# Reshaping a minibinder against a LysM domain-containing protein

The target was a LysM domain-containing protein from leotiomyceta.

Target sequence: MYTTIAVPSLGTPPGTVSNCGLYYDTVTGDDCNMIVMKFSIIFDQLRLMNPQINVDCTNLWANTSYCVALVSGTTVTTTASSSASPTPTPSSTGGSISTSPTSTTVAPPAPTQPGATSFCYEWYVAVAGDDCSKIDTKYGITFAQLRAWNPYLDSTCSNLWVDYAYCVNGA

Starting binder sequence: SDEEEYRIIRRMFNRVMRFLLRMRDRGEDFDEGDVDEFLAGVDLSEYSRRSKRRFKLKYKRAKEIIREYRERKRQQ

Computed backbone of the complex, before any changes:
Amino acid sequence: MYTTIAVPSLGTPPGTVSNCGLYYDTVTGDDCNMIVMKFSIIFDQLRLMNPQINVDCTNLWANTSYCVALVSGTTVTTTASSSASPTPTPSSTGGSISTSPTSTTVAPPAPTQPGATSFCYEWYVAVAGDDCSKIDTKYGITFAQLRAWNPYLDSTCSNLWVDYAYCVNGA
Amino acid sequence: SDEEEYRIIRRMFNRVMRFLLRMRDRGEDFDEGDVDEFLAGVDLSEYSRRSKRRFKLKYKRAKEIIREYRERKRQQ
């Protein structure tokens, strides 16, 4: 447990919390899910301590001190309480909500084939001339991953439908 | 372009780490080999030398993080 306010060894981004008990100094190649794994925290906690980090973690700086633990007995103060809206279930009942910088599934922007995963974070709408190899290369995935998220695709990708949405980043 | 290639590489490792974080949250065991298996079949032959170096760096970093997590868990 951390009982003393720590001093960062490197520069900190704007807005980093002042009641920080532990800093982590990033290196080239780090990203938010690695920090989350390393310190056994969740992404929402990381962003609360370091509000400069955007929701997709595209702006994480190397060689920078980020807060990864608060001083014991303190809470991260959320900005201005406008959470008086209906109480959704933001609690950890799902258990999977804390695993990604963008943990919210995205509705498909176009019709989907039968069986397309509902747990999808990014969709691609196929155009004429596409094939599964091109989609795989474009998104840095394998055909096995693509078929796992879009199980109606056959083993030879012969039934890729133009103007349909395919999940390219799913659970 | 190098920028687009880097964006794709970031997505690859975000998928790997998300998968492993879900396993952590379920209390399931994993190791560095799961990174190797997850990224099996990734083809970078048309990527720039800079992009390949960035991939290698993230690959090494991901495995280091998993090793550190497993060491900490074993000491609990």

Every structure and binding outcome here was computed, and nothing was measured.

## Around target M37 and K38

The first mutant combined L to G at position 21 with F to V at position 30. In the binder's first helix, L21 had rested against target N33, V36 and M37, while F30 reached the same methionine from a loop. Predicted binding was sharply reduced, and the starting design remained the baseline, the best design so far. The mutant could not be placed reliably on the target. Both substitutions removed nonpolar surface, and glycine can also loosen a helix, so either or both may have been responsible.

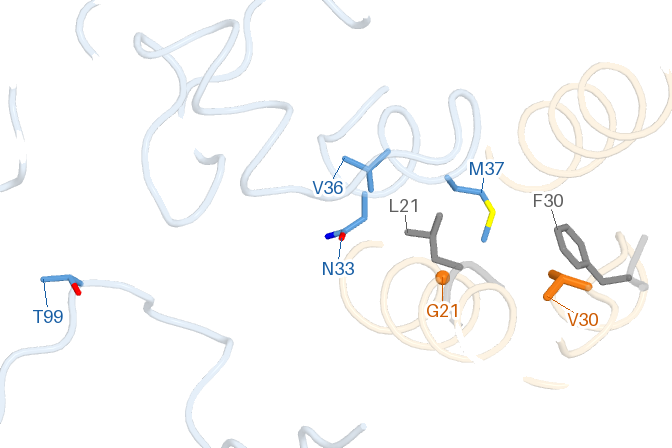
L to G at position 21 and F to V at position 30 near target N33, V36 and M37, with old side chains in gray, new ones in orange and target residues in blue. Throughout, dashed lines are the polar contacts of just the one model drawn; the text counts only contacts that most of the models share.

Next came E to K at position 68, in the binder's third helix, where E68 had formed a salt bridge with target K38. The modelled interaction became much weaker, with no dependable binding arrangement. Putting a positive charge beside the target's lysine probably turned attraction into repulsion.

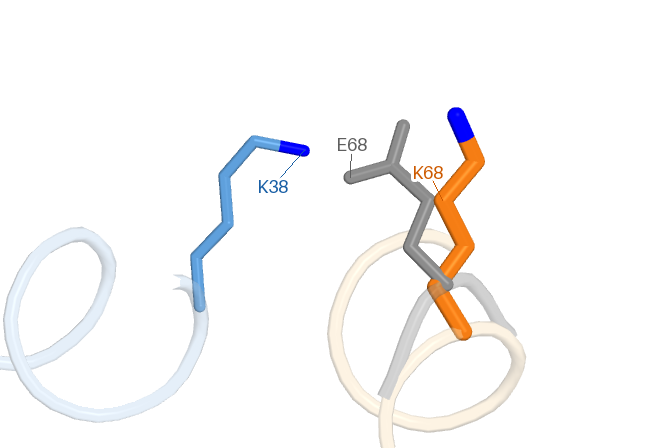
E to K at position 68, beside target K38.

## The binder's second and third helices

Earlier in the third helix, binder L57 lay against T28 and G29 in a target loop. With L to I at position 57, predicted affinity was higher, and this mutant became the baseline. Isoleucine kept the contact with T28, and binder R10 gained a salt bridge to target D31. The differently branched side chain may have let the binder settle more comfortably against the loop.

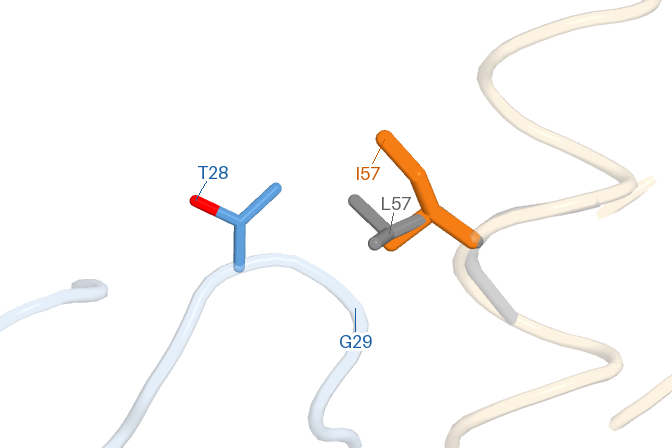
L to I at position 57 near target T28 and G29, with the old binder overlaid on the new pose.

Another mutant paired F to L at position 38 with I to W at position 66. Binder F38, in the second helix, had only grazed target T142 and Q145, whereas I66, in the third, touched target M37. The pair underperformed badly in silico. W66 still reached M37, but the binder shifted and its F30 lost contact with that methionine. L38 made no lasting contact with the target.

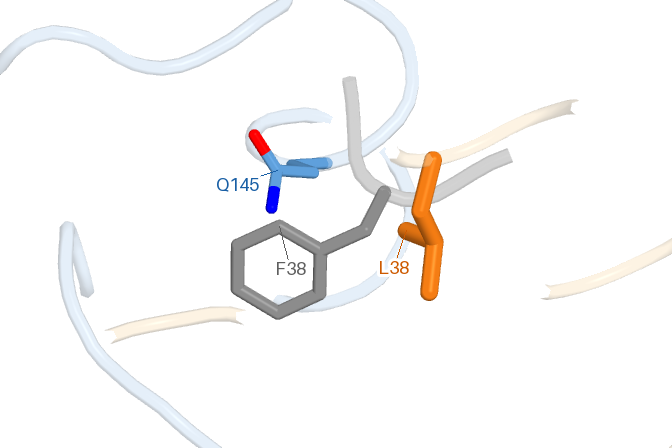
F to L at position 38 in the double mutant, with target Q145 and the old binder overlaid on the new pose.

F to L at position 38 was then tried alone, replacing the same glancing contacts. Predicted binding was essentially unchanged, and the baseline kept F38. The leucine again found no steady partner, while binder R72 gained a hydrogen bond to the backbone of target M37. This pointed to W66 as the likely problem in the preceding pair, perhaps because tryptophan crowded the side chains around M37.

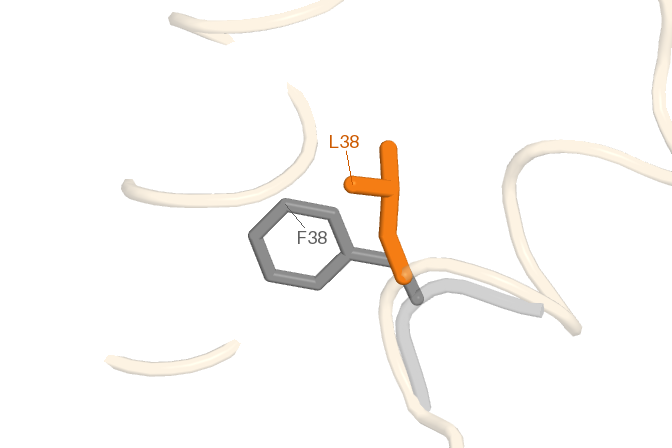
F to L at position 38 alone, with the old binder overlaid on the new pose and no target residue near enough to draw.

## The target loops around D31 and C57

In the binder's first helix, R10 formed a salt bridge with target D31, hydrogen-bonded to the backbone of target C57 and leaned on target T58. R to Y at position 10 was predicted to be deleterious. Tyrosine only brushed target D31, D56 and C57, and binder K58 lost its packing against target G29. Removing a positive charge from this acidic neighborhood was a plausible cause.

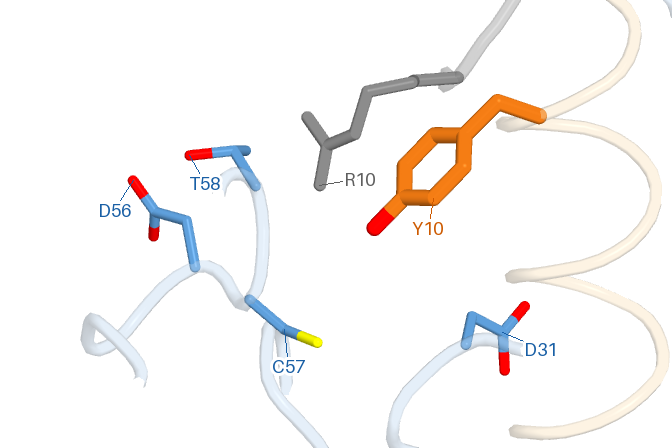
R to Y at position 10, with target D31, D56, C57 and T58.

K to V at position 58 replaced another partner of target D31. Besides making that salt bridge, binder K58 had nestled against target G29 and hydrogen-bonded to its backbone. Predicted affinity was far lower, and no trustworthy pose emerged. Valine has neither the reach nor the charged tip of lysine, which probably left it unable to hold this loop.

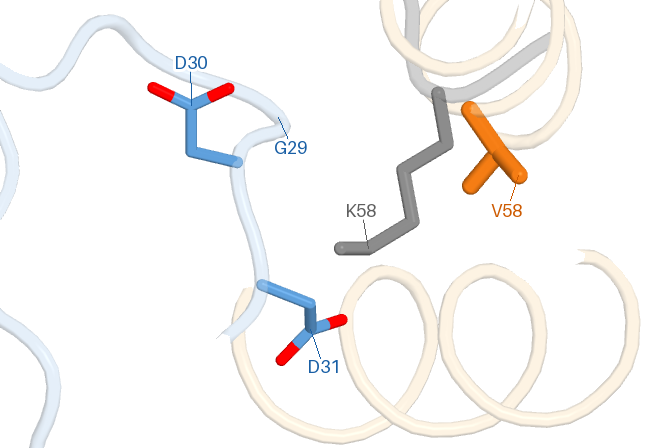
K to V at position 58 near target G29, D30 and D31, with the mutant overlaid on the earlier design's pose.

I to V at position 57 shortened the binder side chain that touched target T28. The substitution was predicted to be neutral, so I57 stayed. Valine preserved the T28 contact, suggesting that a compact branched side chain was enough here.

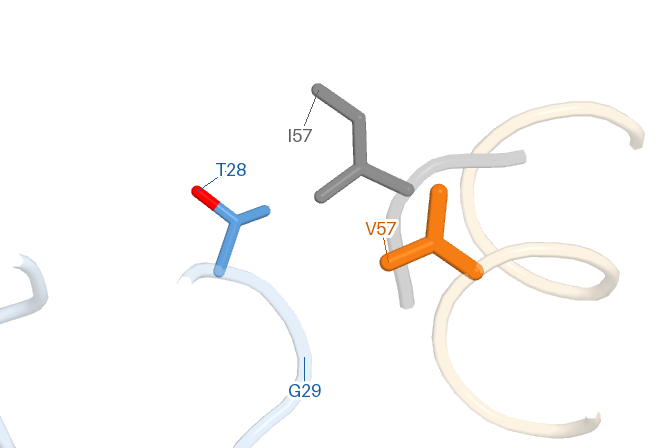
I to V at position 57, beside target T28 and G29.

## Along the target helix from N33 to F39

Binder Y69, in the third helix, sat against target M37. After Y to M at position 69, the modelled interaction was about as strong as before, and the baseline kept its tyrosine. Methionine also touched M37, so nonpolar contact seemed to matter more than the ring or its hydroxyl.

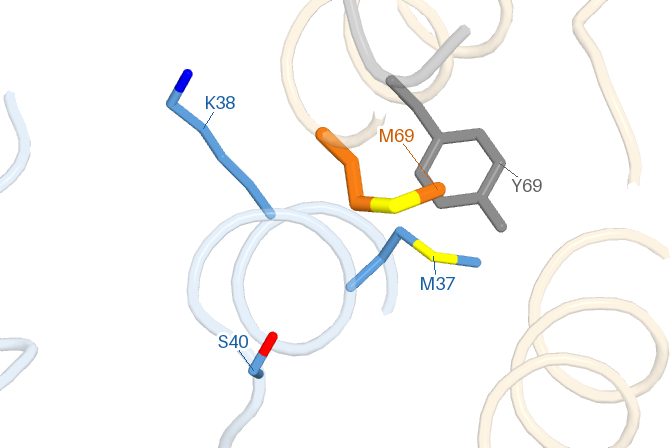
Y to M at position 69, with target M37, K38 and S40.

The next mutant carried F to Y at position 19 and I to A at position 65. Binder F19, in the first helix, had no consistent target contact, while I65, in the third, pressed against target M34, M37 and K38. This mutant outperformed the baseline in silico, and both substitutions were carried forward.

Y19 stayed off the interface, and A65 kept the same neighbors. New packing appeared between binder R22 and target Y121, binder E68 and target K38, and binder R72 and target F39, although binder I57 eased away from target T28. Alanine may have let the helices approach more closely, but neither substitution was tested alone.

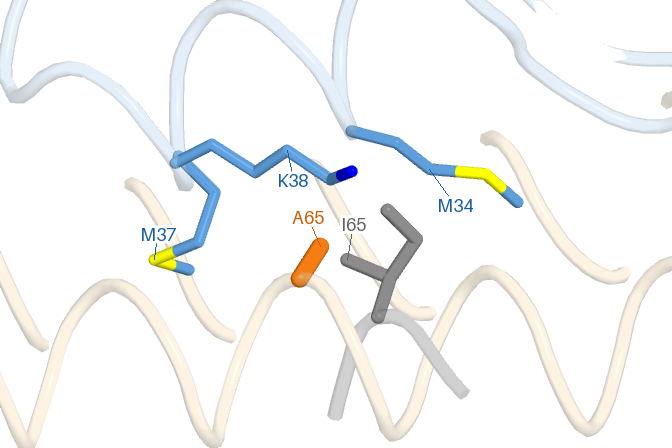
I to A at position 65, facing target M34, M37 and K38.

About one turn away, binder A62 made only faint contact with target M34. A to W at position 62 greatly reduced predicted binding, leaving no convincing model of the complex. There was probably too little room for tryptophan, either against the target or within the binder's own fold. A light contact need not mean an empty pocket.

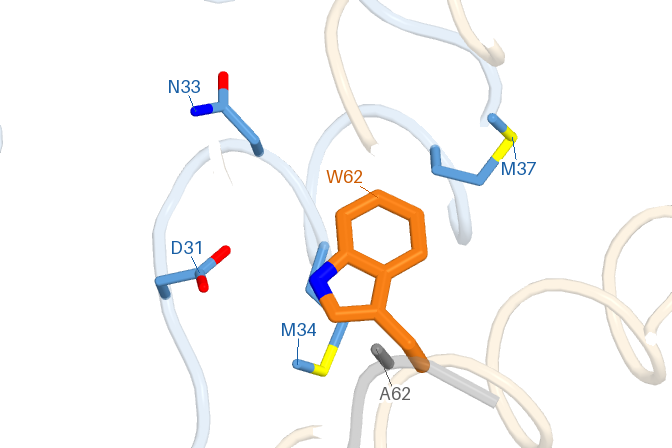
A to W at position 62, with target D31, N33, M34 and M37.

## The binder's first helix and position 57

R to H at position 15 was combined with L to H at position 21. Binder R15 had formed a salt bridge with target E122 and contacted target Y139, V168 and N169, while binder L21 covered target N33, V36 and M37. The modelled interaction got weaker.

The binder shifted, and H15 had no stable target partner. H21 still touched V36 and M37 and hydrogen-bonded to the N33 backbone, but binder R22 and R24 lost contacts. The cost could have come from losing arginine's reach, from putting a polar ring on a nonpolar patch, or from both.

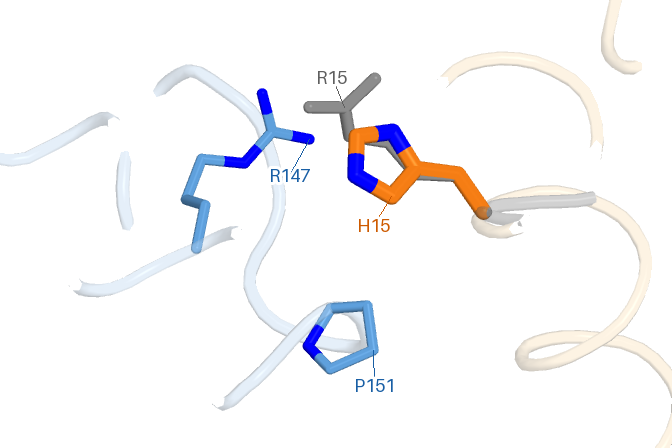
R to H at position 15 near target R147 and P151, with the old binder overlaid on the new pose.

R to K at position 10 revisited the arginine that engaged target D31, C57 and T58. Predicted affinity was about the same, and R10 was retained. Lysine made no persistent target contact, and binder N14 lost its hydrogen bond to target N33, so the contacts did not explain the tolerance. Given the tyrosine result, a positive charge near the acidic loops may have mattered more than a particular bond.

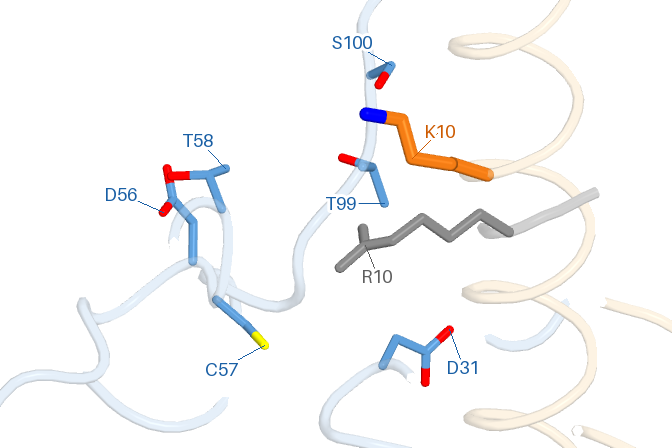
R to K at position 10, with target D31, D56, C57 and T58.

In this baseline, binder I57 only skimmed target T28 and G29. I to Y at position 57 was predicted to be strongly deleterious. Tyrosine made little contact with target V27 and T28, while binder M12 lost target G140 and binder R22 lost target Y121 and G170. Since leucine, isoleucine and valine had all been accommodated, the large ring may have disturbed how the binder sat.

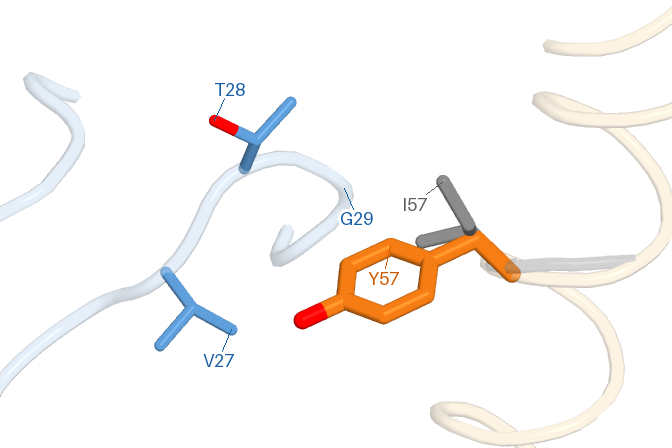
I to Y at position 57 near target V27, T28 and G29, with the old binder overlaid on the new pose.

Another mutant joined R to I at position 10 with N to M at position 14. Binder R10 had held target D31, C57 and T58, and binder N14 had hydrogen-bonded to target N33. Predicted binding was reduced. I10 had no steady hold on the target, while M14 made a hydrogen bond to N33 involving the backbone. The result fitted a preference for positive charge at position 10, although the methionine may also have contributed.

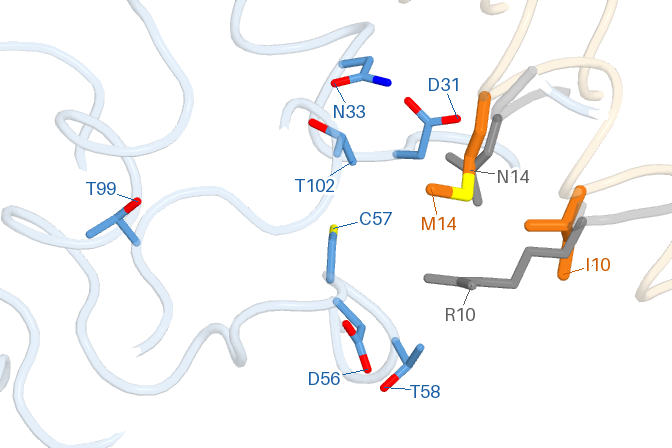
R to I at position 10 and N to M at position 14, with target D31, N33, D56, C57 and T58.

Binder R24 hydrogen-bonded to the backbone of target V36 and I41. R to K at position 24 left predicted binding roughly unchanged and was not adopted. Lysine merely grazed target M37, and binder R15 and R22 also lost contacts. Those bonds were apparently dispensable, though the contacts did not reveal why.

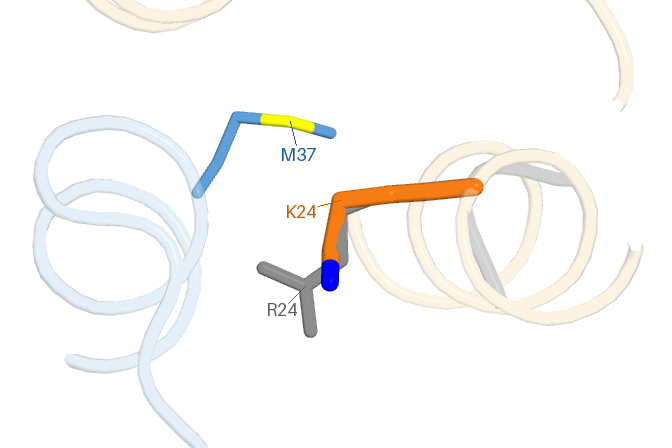
R to K at position 24 near target M37, with the old binder overlaid on the new pose.

## The edges near target F39 and Y121

E to F at position 68 replaced the glutamate that lay against target K38 and formed a salt bridge with it. The modelled interaction got stronger, making this mutant the baseline. F68 packed against both K38 and F39 of the target, while binder E64 took over the salt bridge. Binder A65 lost contact with target M37, and binder R22 lost its bond to target G170.

The ring probably added useful nonpolar contact while the target lysine kept an acidic partner. That suggested the earlier lysine at position 68 had suffered from its positive charge more than from the absence of glutamate.

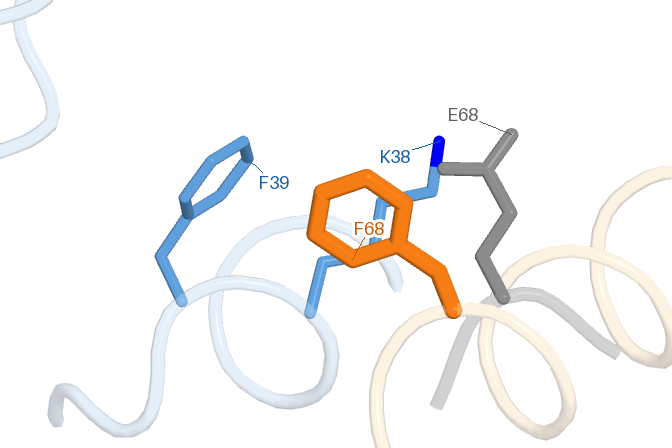
E to F at position 68, beside target K38 and F39.

R to L at position 22 changed a first-helix residue that by then had no regular target contact. It was predicted to be neutral, and the baseline kept R22. Leucine also stayed unengaged, which probably explained the tolerance. New contacts elsewhere, including a salt bridge from binder R11 to target E122, brought no clear computed benefit.

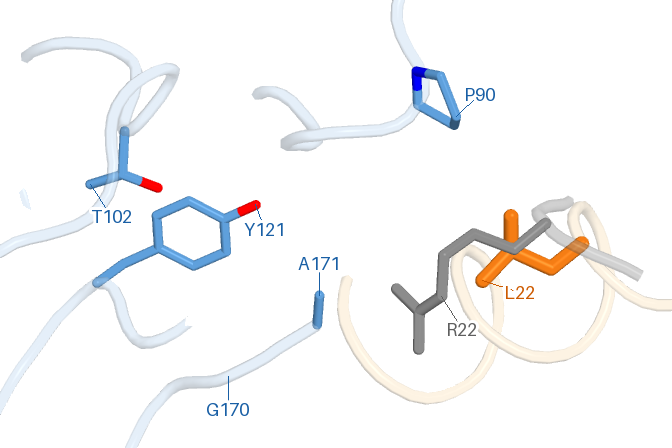
R to L at position 22, with target Y121, G170 and A171.

## The whole interface

The best design carried F to Y at position 19, L to I at position 57, I to A at position 65 and E to F at position 68. It far outperformed the starting design in silico.

Final binder sequence: SDEEEYRIIRRMFNRVMRYLLRMRDRGEDFDEGDVDEFLAGVDLSEYSRRSKRRFKIKYKRAKEAIRFYRERKRQQ

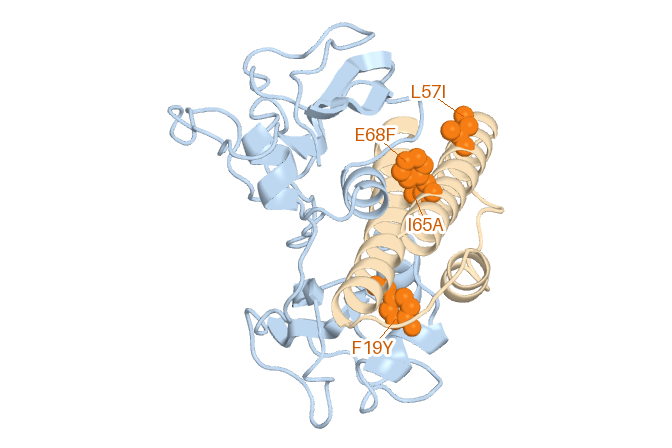
The final complex, with the target in pale blue, the binder in pale orange and side chains that differ from the start as orange spheres.

The predictions favored a nonpolar cradle around target M37, supplied by binder M17, L21, F30 and Y69, with methionine also tolerated at position 69. Beside target K38 and F39, they favored phenylalanine at binder position 68, with E64 providing a negative charge. Alanine suited position 65, although its benefit was never separated from that of Y19.

At the target's acidic loops, the predictions favored positive side chains: lysine at binder position 58 and arginine or lysine at position 10. Binder R61 also paired with target D30, but was never varied. Next to target T28, isoleucine or valine fared best at binder position 57.

The choices to avoid, by these predictions, were a positive charge at binder position 68, loss of the charge at 10 or 58, and bulky aromatic rings at 57, 62 and probably 66. Shrinking L21 and F30 together was also disfavored, and a polar residue at position 21 remained suspect, having been tried only alongside another substitution.